Our starting design is a 68-residue minibinder aimed at a DUF2867 domain-containing protein from Novispirillum itersonii.

Target sequence: MAVEKRPVPAGLLIEALMPRWNFRDSYRRGLTDPGRGLPPVLLAQRIFSRTPGWVERLMDLRNAVVRRLGLKDVGRLGQPQPEREAVALGERLGPFTVYAQSETEVVFGEKDRHLDVFISVSRRSEGAETVVYVTTSVVIHNVLGRLYMLLVGPAHRVIAPAVLRAARL

Starting binder: MKPPVLMVVPARTAAERREAEADARRVSRALGLPAYRFRHGDRVGYLFVPPDSPLLAPLARRLARLIR

Predicted structure:
């Protein structure tokens, strides 16, 4: 299924959690069975459990750099996790903490004195299709957060669609 | 019936607790639903449901206060 960059859909929990932002984008992909029936937490697990190896190596390098700068690293995206539900209030989804969830959306991420990052995985019906949106929203708090986004932003534009494309949905 | 929303966040420090309440108020306003707070270990949780939701009965004994 094709991955498309799209405007952020209306009515998402991530918008309520982070009404102001410095950076926000959204990528859309169609779902097939069984993905059409999965809770958002499991969709998110599938997206991040199948991260391509080259993406993981880029994340390792990036995390090493940000640790040297005193910024919070995010770890690896592709660590294996049970797809069954250890539904984890406050547990981690890869490097991130699950913050909020509903029947159609899960929001996870981290808050930090330099920047906040939240990622949303939402399932939506659009006509005859069922789709997933992966939405990233960042608030920058200071100069070090701005430096982080300068380094990471270009990589994100490559990594986010690649991860969504590689997932088995 | 509106679908329930559940939020669970860190609350170990006073700063984290203040931030959690601010987030919960924003979500409550955006959804048009009250937030019902509960403690979950070193974290705080908020359930966003209508006041007549059956989900509130199990939580009634644990709720500290309503957030509006």
């Amino acid at each position: 299924m094709a991955v498309e960059k799209r405007p952020v859909p209306a009515g998402l929990l991530i918008e309520a959690l982070m009404p102001r932002w410095n950076f926000r984008d959204s990528y859309r992909r169609g779902l097939t069975d069984p993905g059409r029936g999965l809770p958002p937490v499991l969709l998110a697990q599938r997206i991040f459990s199948r991260t391509p190896g080259w993406v993981e190596r880029l994340m390792d390098l990036r995390n090493a750099v940000v640790r040297r700068l005193g910024l919070k690293d995010v770890g690896r995206l592709g660590q294996p996790q049970p797809e069954r539900e250890a539904v984890a209030l406050g547990e981690r989804l890869g490097p991130f903490t699950v913050y909020a969830q509903s029947e159609t959306e899960v929001v996870f991420g981290e808050k930090d004195r330099h920047l906040d990052v939240f990622i949303s995985v939402s399932r939506r019906s659009e006509g005859a299709e069922t789709v997933v949106y992966v939405t990233t929203s960042v608030v920058i708090h200071n100069v070090l957060g701005r430096l982080y986004m300068l380094l990471v932003g270009p990589a994100h534009r490559v990594i986010a669609p690649a991860v969504l494309r590689a997932a088995r949905l | 019936m509106k679908p329930p929303v559940l939020m669970v966040v860190p609350a170990r420090t006073a700063a984290e607790r203040r931030e959690a309440e601010a987030d919960a108020r924003r979500v409550s306003r955006a959804l048009g639903l009250p937030a019902y707070r509960f403690r979950h270990g070193d974290r705080v949780g908020y359930l966003f449901v209508p006041p007549d939701s059956p989900l509130l009965a199990p939580l009634a004994r644990r709720l500290a206060r309503l957030i509006r």

The binder's first strand pairs with a target strand, its L6 and V8 making backbone hydrogen bonds to target Q101 and Y99. Its first helix lies across target L13, A16 and L17, while binder E19 and D23 form salt bridges with target K111. All structures here are computer models, and all outcomes are predicted from them rather than measured. Each mutant is built on the parent sequence, the best binder so far.

What's the verdict on E19Y+D23N+V27T?

Result: Unfavourable, with weaker predicted binding. Both acids that paired with target K111 lose their charge, and threonine brings a hydroxyl where valine touched target A16 and L17. Either change could hurt, but the mutant cannot be placed reliably on the target.

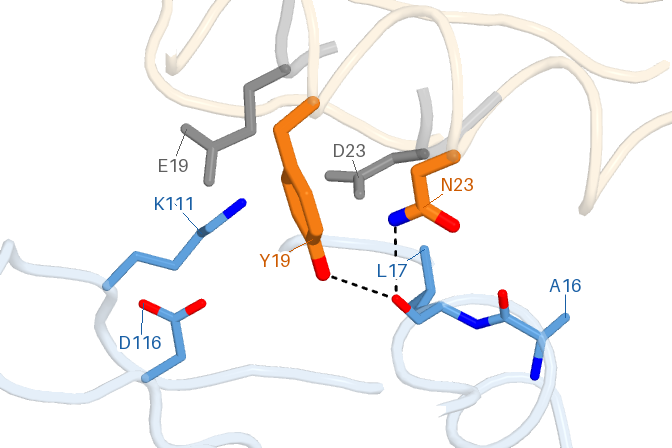
E19Y and D23N near target A16, L17, K111 and D116, with old side chains gray, new ones orange and target residues blue. Dashes in these pictures mark polar contacts in a single prediction; the description keeps to bonds found in a majority of the models.

Does R26Y+L31F still hold onto the target as well as before?

Result: No, it is predicted to hold on less well. Binder R26 rested against target P19, and binder L31 against target L13. Two rigid rings may fit this helix face poorly, though the mutant's position is too uncertain to tell.

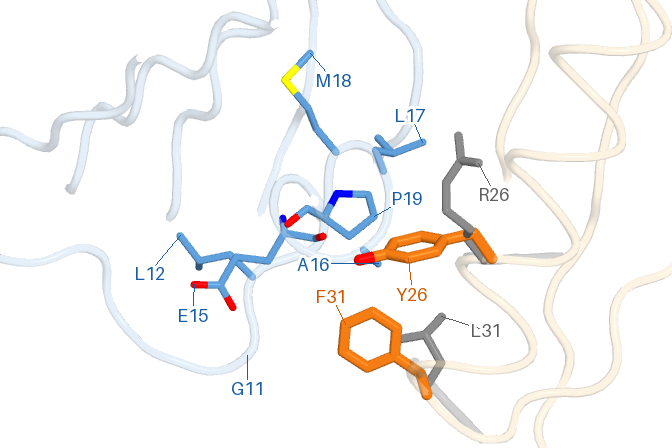
R26Y and L31F overlaid on the parent's pose, near target E15, A16, L17 and P19.

Does L6I+V8F+V9L damage binding?

Result: It doesn't; predicted binding is about level, and the parent sequence stays. The strand remains hydrophobic and keeps its backbone bonds. Binder I6 loses contact with target L89, but the new F8 and L9 still touch target L89 and Y99, respectively. Binder D23 loses its salt bridge, hinting that it is dispensable.

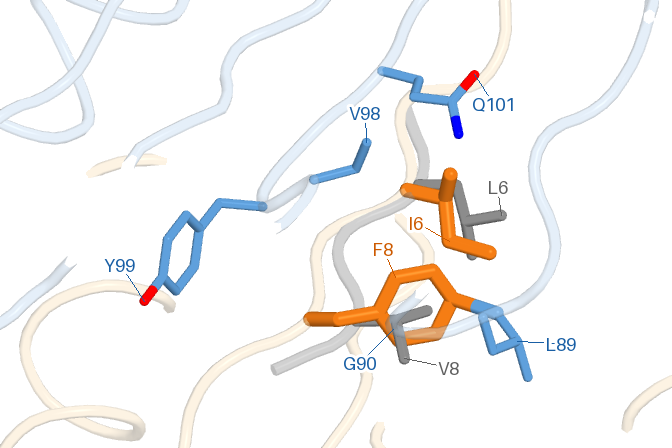
V8F and L6I beside target L89, Y99 and Q101.

What should we make of P4V+L6Y?

Result: Unfavourable, with weaker computed binding. Binder P4 only grazed target Q101 to E103, while binder L6 lay against target L89. Losing proline may loosen the approach to the strand, or tyrosine may be too bulky; no dependable arrangement emerges to settle it.

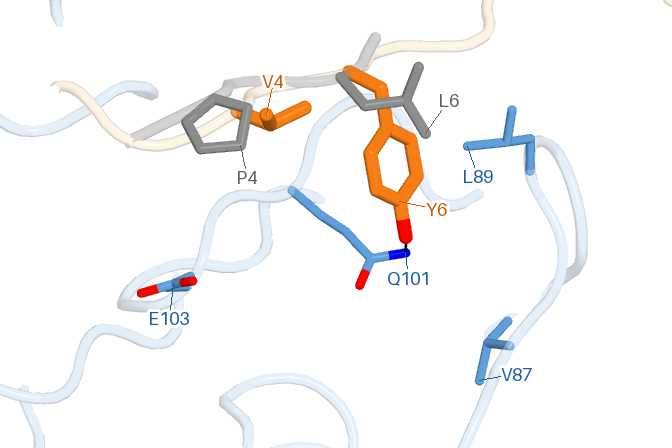
L6Y and P4V near target V87, L89, Q101 and E103.

Does L6S+V27I keep its hold?

Result: Yes, and it is predicted to hold even better. Serine gives up contact with target L89 but keeps the backbone bond to target Q101. The larger isoleucine sits against target L17, and binder V5 gains contact with target S102. Fuller hydrophobic packing under the helix may help, but neither mutation is isolated. Both carry forward.

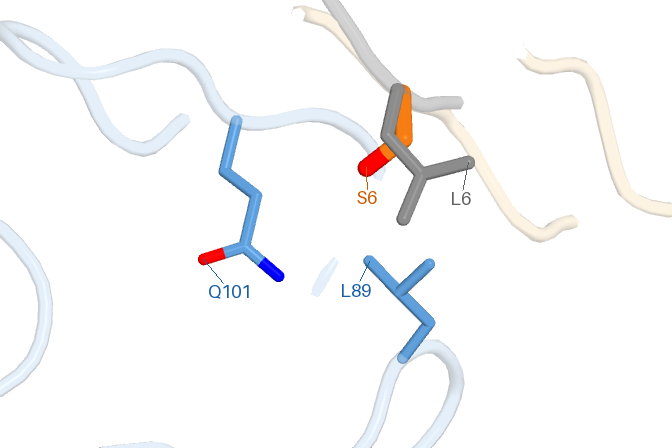
L6S beside target L89 and Q101.

Is V9L+D23A harmful to binding?

Result: It isn't; predicted binding improves, and this becomes the parent sequence. Leucine reaches target L17 as well as Y99. Alanine surrenders a salt bridge to target K111 and a hydrogen bond to target Y99, while binder P10 now meets that lysine. The patch around target L17 plausibly prefers nonpolar neighbours to a charge that must shed water.

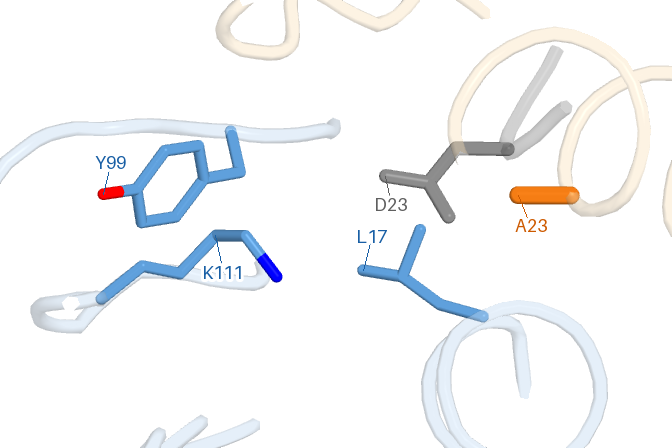
D23A near target L17, Y99 and K111.

What's the verdict on V8T+A23K?

Result: Unfavourable, with far weaker predicted binding. Threonine keeps valine's contacts, and lysine touches target L17 and hydrogen-bonds to its backbone, so the contacts alone don't explain the drop. Perhaps it is costly to press polar groups against target L89 and L17, or to put a positive charge near target K111.

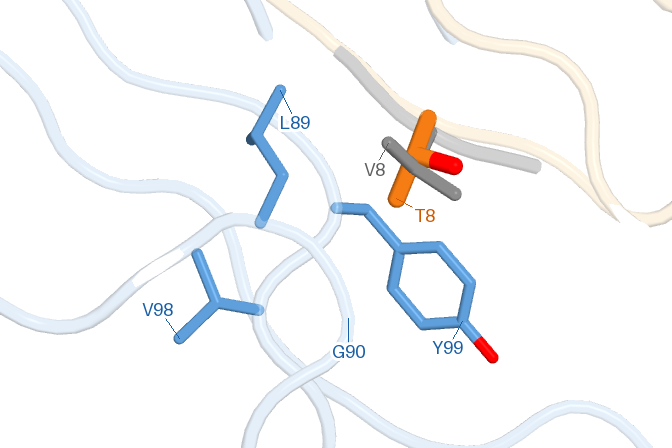
V8T beside target L89, G90, V98 and Y99.

Does V5A+I27D hold on as well as its parent?

Result: No, its modelled hold is much weaker, and it has no trustworthy placement. Binder V5 touched target L13 and S102, and binder I27 touched target A16. Shrinking one and charging the other probably undermines the cover over this hydrophobic target helix.

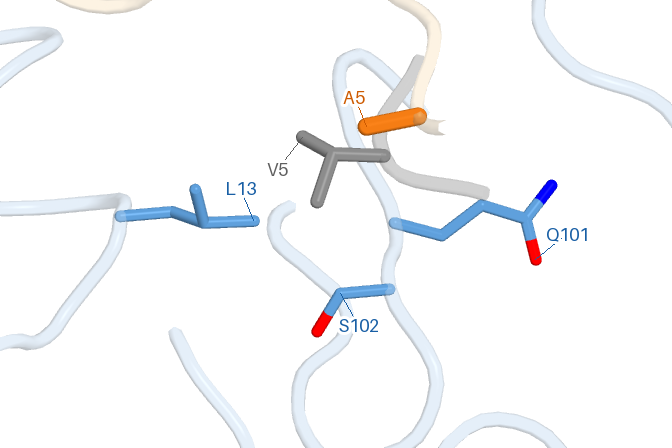
V5A overlaid on the parent's pose, near target L13, Q101 and S102.

Does L9R+P10I damage binding?

Result: It does; predicted binding suffers badly. Arginine puts a charge where leucine met target L17 and Y99, and isoleucine replaces the rigid proline against target K111. Disrupted nonpolar packing is a reasonable guess, although the new contacts cannot be established.

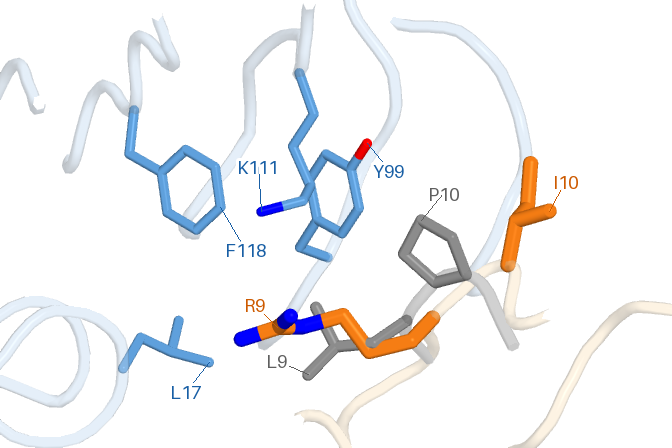
L9R and P10I near target L17, Y99, K111 and F118.

How does V5Y+R26V fare?

Result: Poorly, with far weaker binding expected and no clear bound position. Tyrosine may crowd valine's spot by target L13 and S102. Binder R26 lay against target A16 and P19 and hydrogen-bonded to the backbone of target A16 and L17, bonds that a valine side chain cannot make.

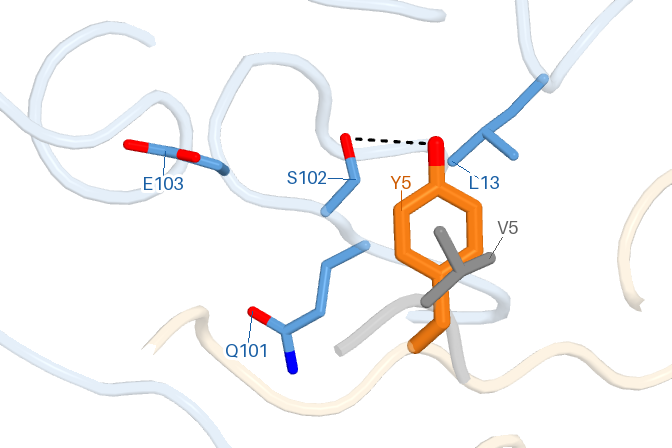
V5Y near target L13, Q101, S102 and E103.

Does S6I+I27V grip the target as well as before?

Result: No, its predicted grip is weaker. Isoleucine at binder position 6 restores contact with target L89, and valine still touches target A16, so the contacts offer no obvious cause. Together with L6S+V27I, this supports pairing serine at 6 with isoleucine at 27, without saying which matters more.

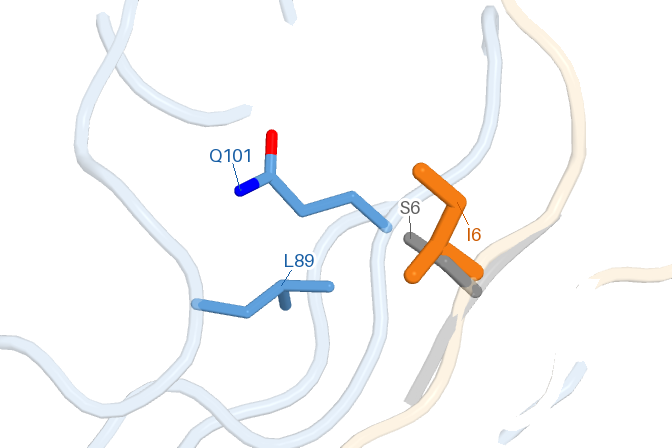
S6I beside target L89 and Q101.

Does M7I+L31E hurt binding?

Result: It doesn't; computed binding improves, and both mutations join the parent sequence. Isoleucine keeps methionine's contact with target A100 and adds target L17, while binder I27 gains target L13. Binder position 31 has no steady contact before or after. Branched isoleucine suits a strand and glutamate may suit an exposed site, so either could contribute.

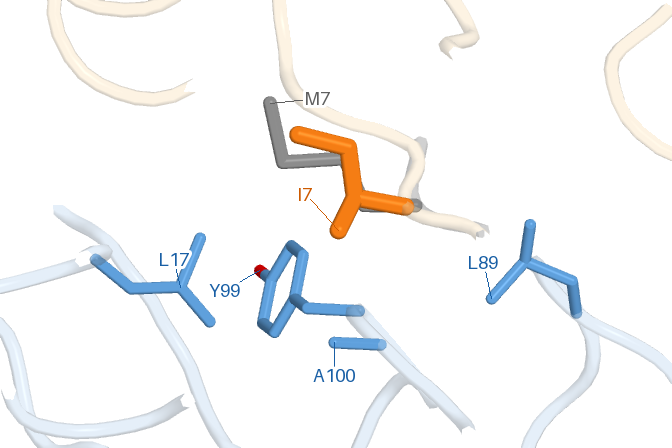
M7I among target L17, L89, Y99 and A100.

What's the verdict on D42G+L66S?

Result: Neutral. Predicted binding is essentially unchanged, and the mutant is set aside. Binder position 42, in a loop, makes no lasting contact either way. Serine, on the binder's second helix, gains a hydrogen bond to the backbone of target L89, perhaps merely replacing one to water.

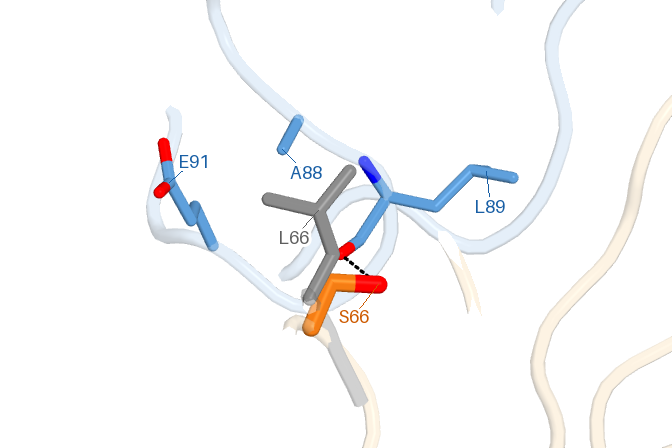
L66S near target A88, L89 and E91.

Does V8R+D42G still hold on as well?

Result: Yes, about as well in the prediction, so the parent sequence stands. Arginine trades valine's packing against target L89 and Y99 for a hydrogen bond to the backbone of target G90. The backbone bond to target Y99 survives, which may explain the tolerance.

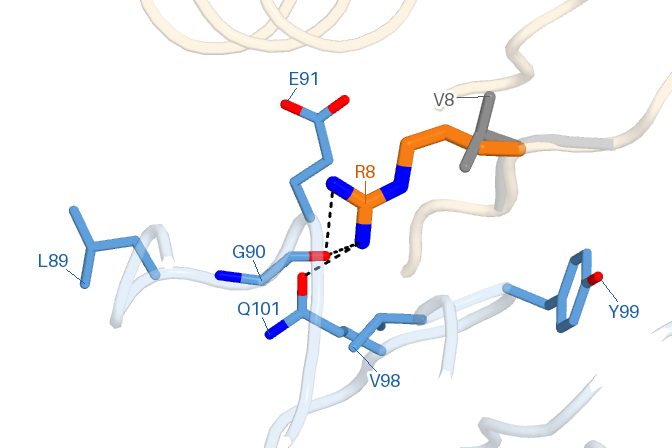
V8R near target L89, G90, E91 and Y99.

Does V8R+L66S damage binding?

Result: It doesn't; modelled binding is stable, and the parent sequence is again retained. Here arginine lies along target L89 and bonds to its backbone, with the strand pairing intact. Serine makes no consistent contact, suggesting that its earlier hydrogen bond is easily lost.

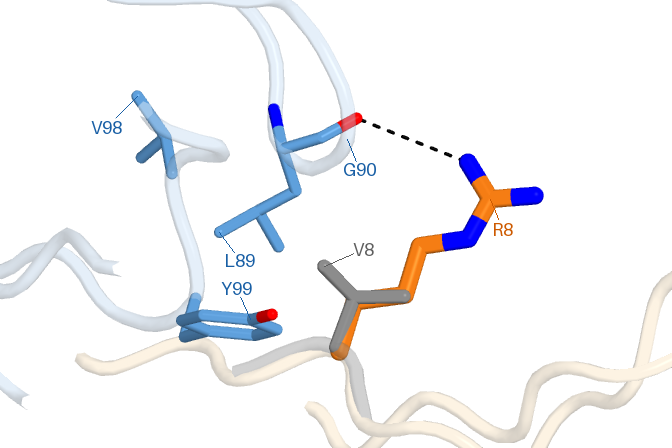
V8R beside target L89, G90, V98 and Y99.

What should we expect of R39E+R62E+L66S?

Result: Favourable: predicted binding improves, and all three are kept. Binder positions 39 and 62 have no steady target contact as arginine or glutamate, and serine only brushes target A88 and L89, so the contacts don't explain the gain. Since the other mutants containing L66S were neutral, the shift toward negative charge is a possible cause.

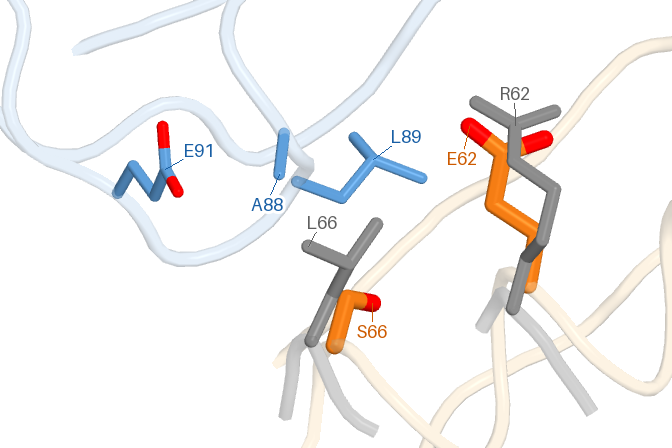
L66S and R62E near target A88, L89 and E91.

That mutant is the best overall, carrying L6S+M7I+V9L+D23A+V27I+L31E+R39E+R62E+L66S. Its interface is confidently modelled, and it is predicted to bind far better than the start.

Final binder: MKPPVSIVLPARTAAERREAEAAARRISRAEGLPAYRFEHGDRVGYLFVPPDSPLLAPLARELARSIR

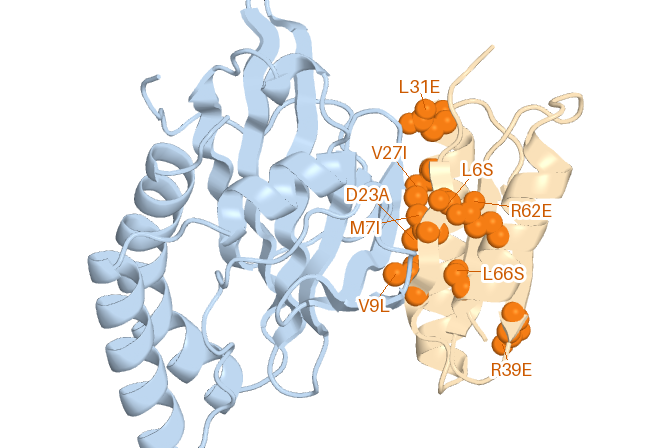
The final complex, with the target pale blue, the binder pale orange and side chains that differ from the start as orange spheres.

So what does this target want? The predictions favour a binder strand whose positions 6 and 8 pair through the backbone with target Q101 and Y99. Serine suffices at 6, and 8 accepts valine, phenylalanine or arginine. They favour aliphatic side chains at binder V5, I7, L9, A23 and I27, covering target L13, A16, L17, Y99 and A100. At the rim, binder P10 meets target K111, and binder R26 bonds to the backbone of target A16. Glutamates away from the interface may help.

Because the mutations came in groups, individual warnings are inferences. Still, the predictions argue against shrinking or greatly enlarging binder V5, putting charged or polar side chains at 9, 23 or 27, and replacing R26. They also suggest that the salt bridge from binder position 23 is worth trading for better nonpolar packing.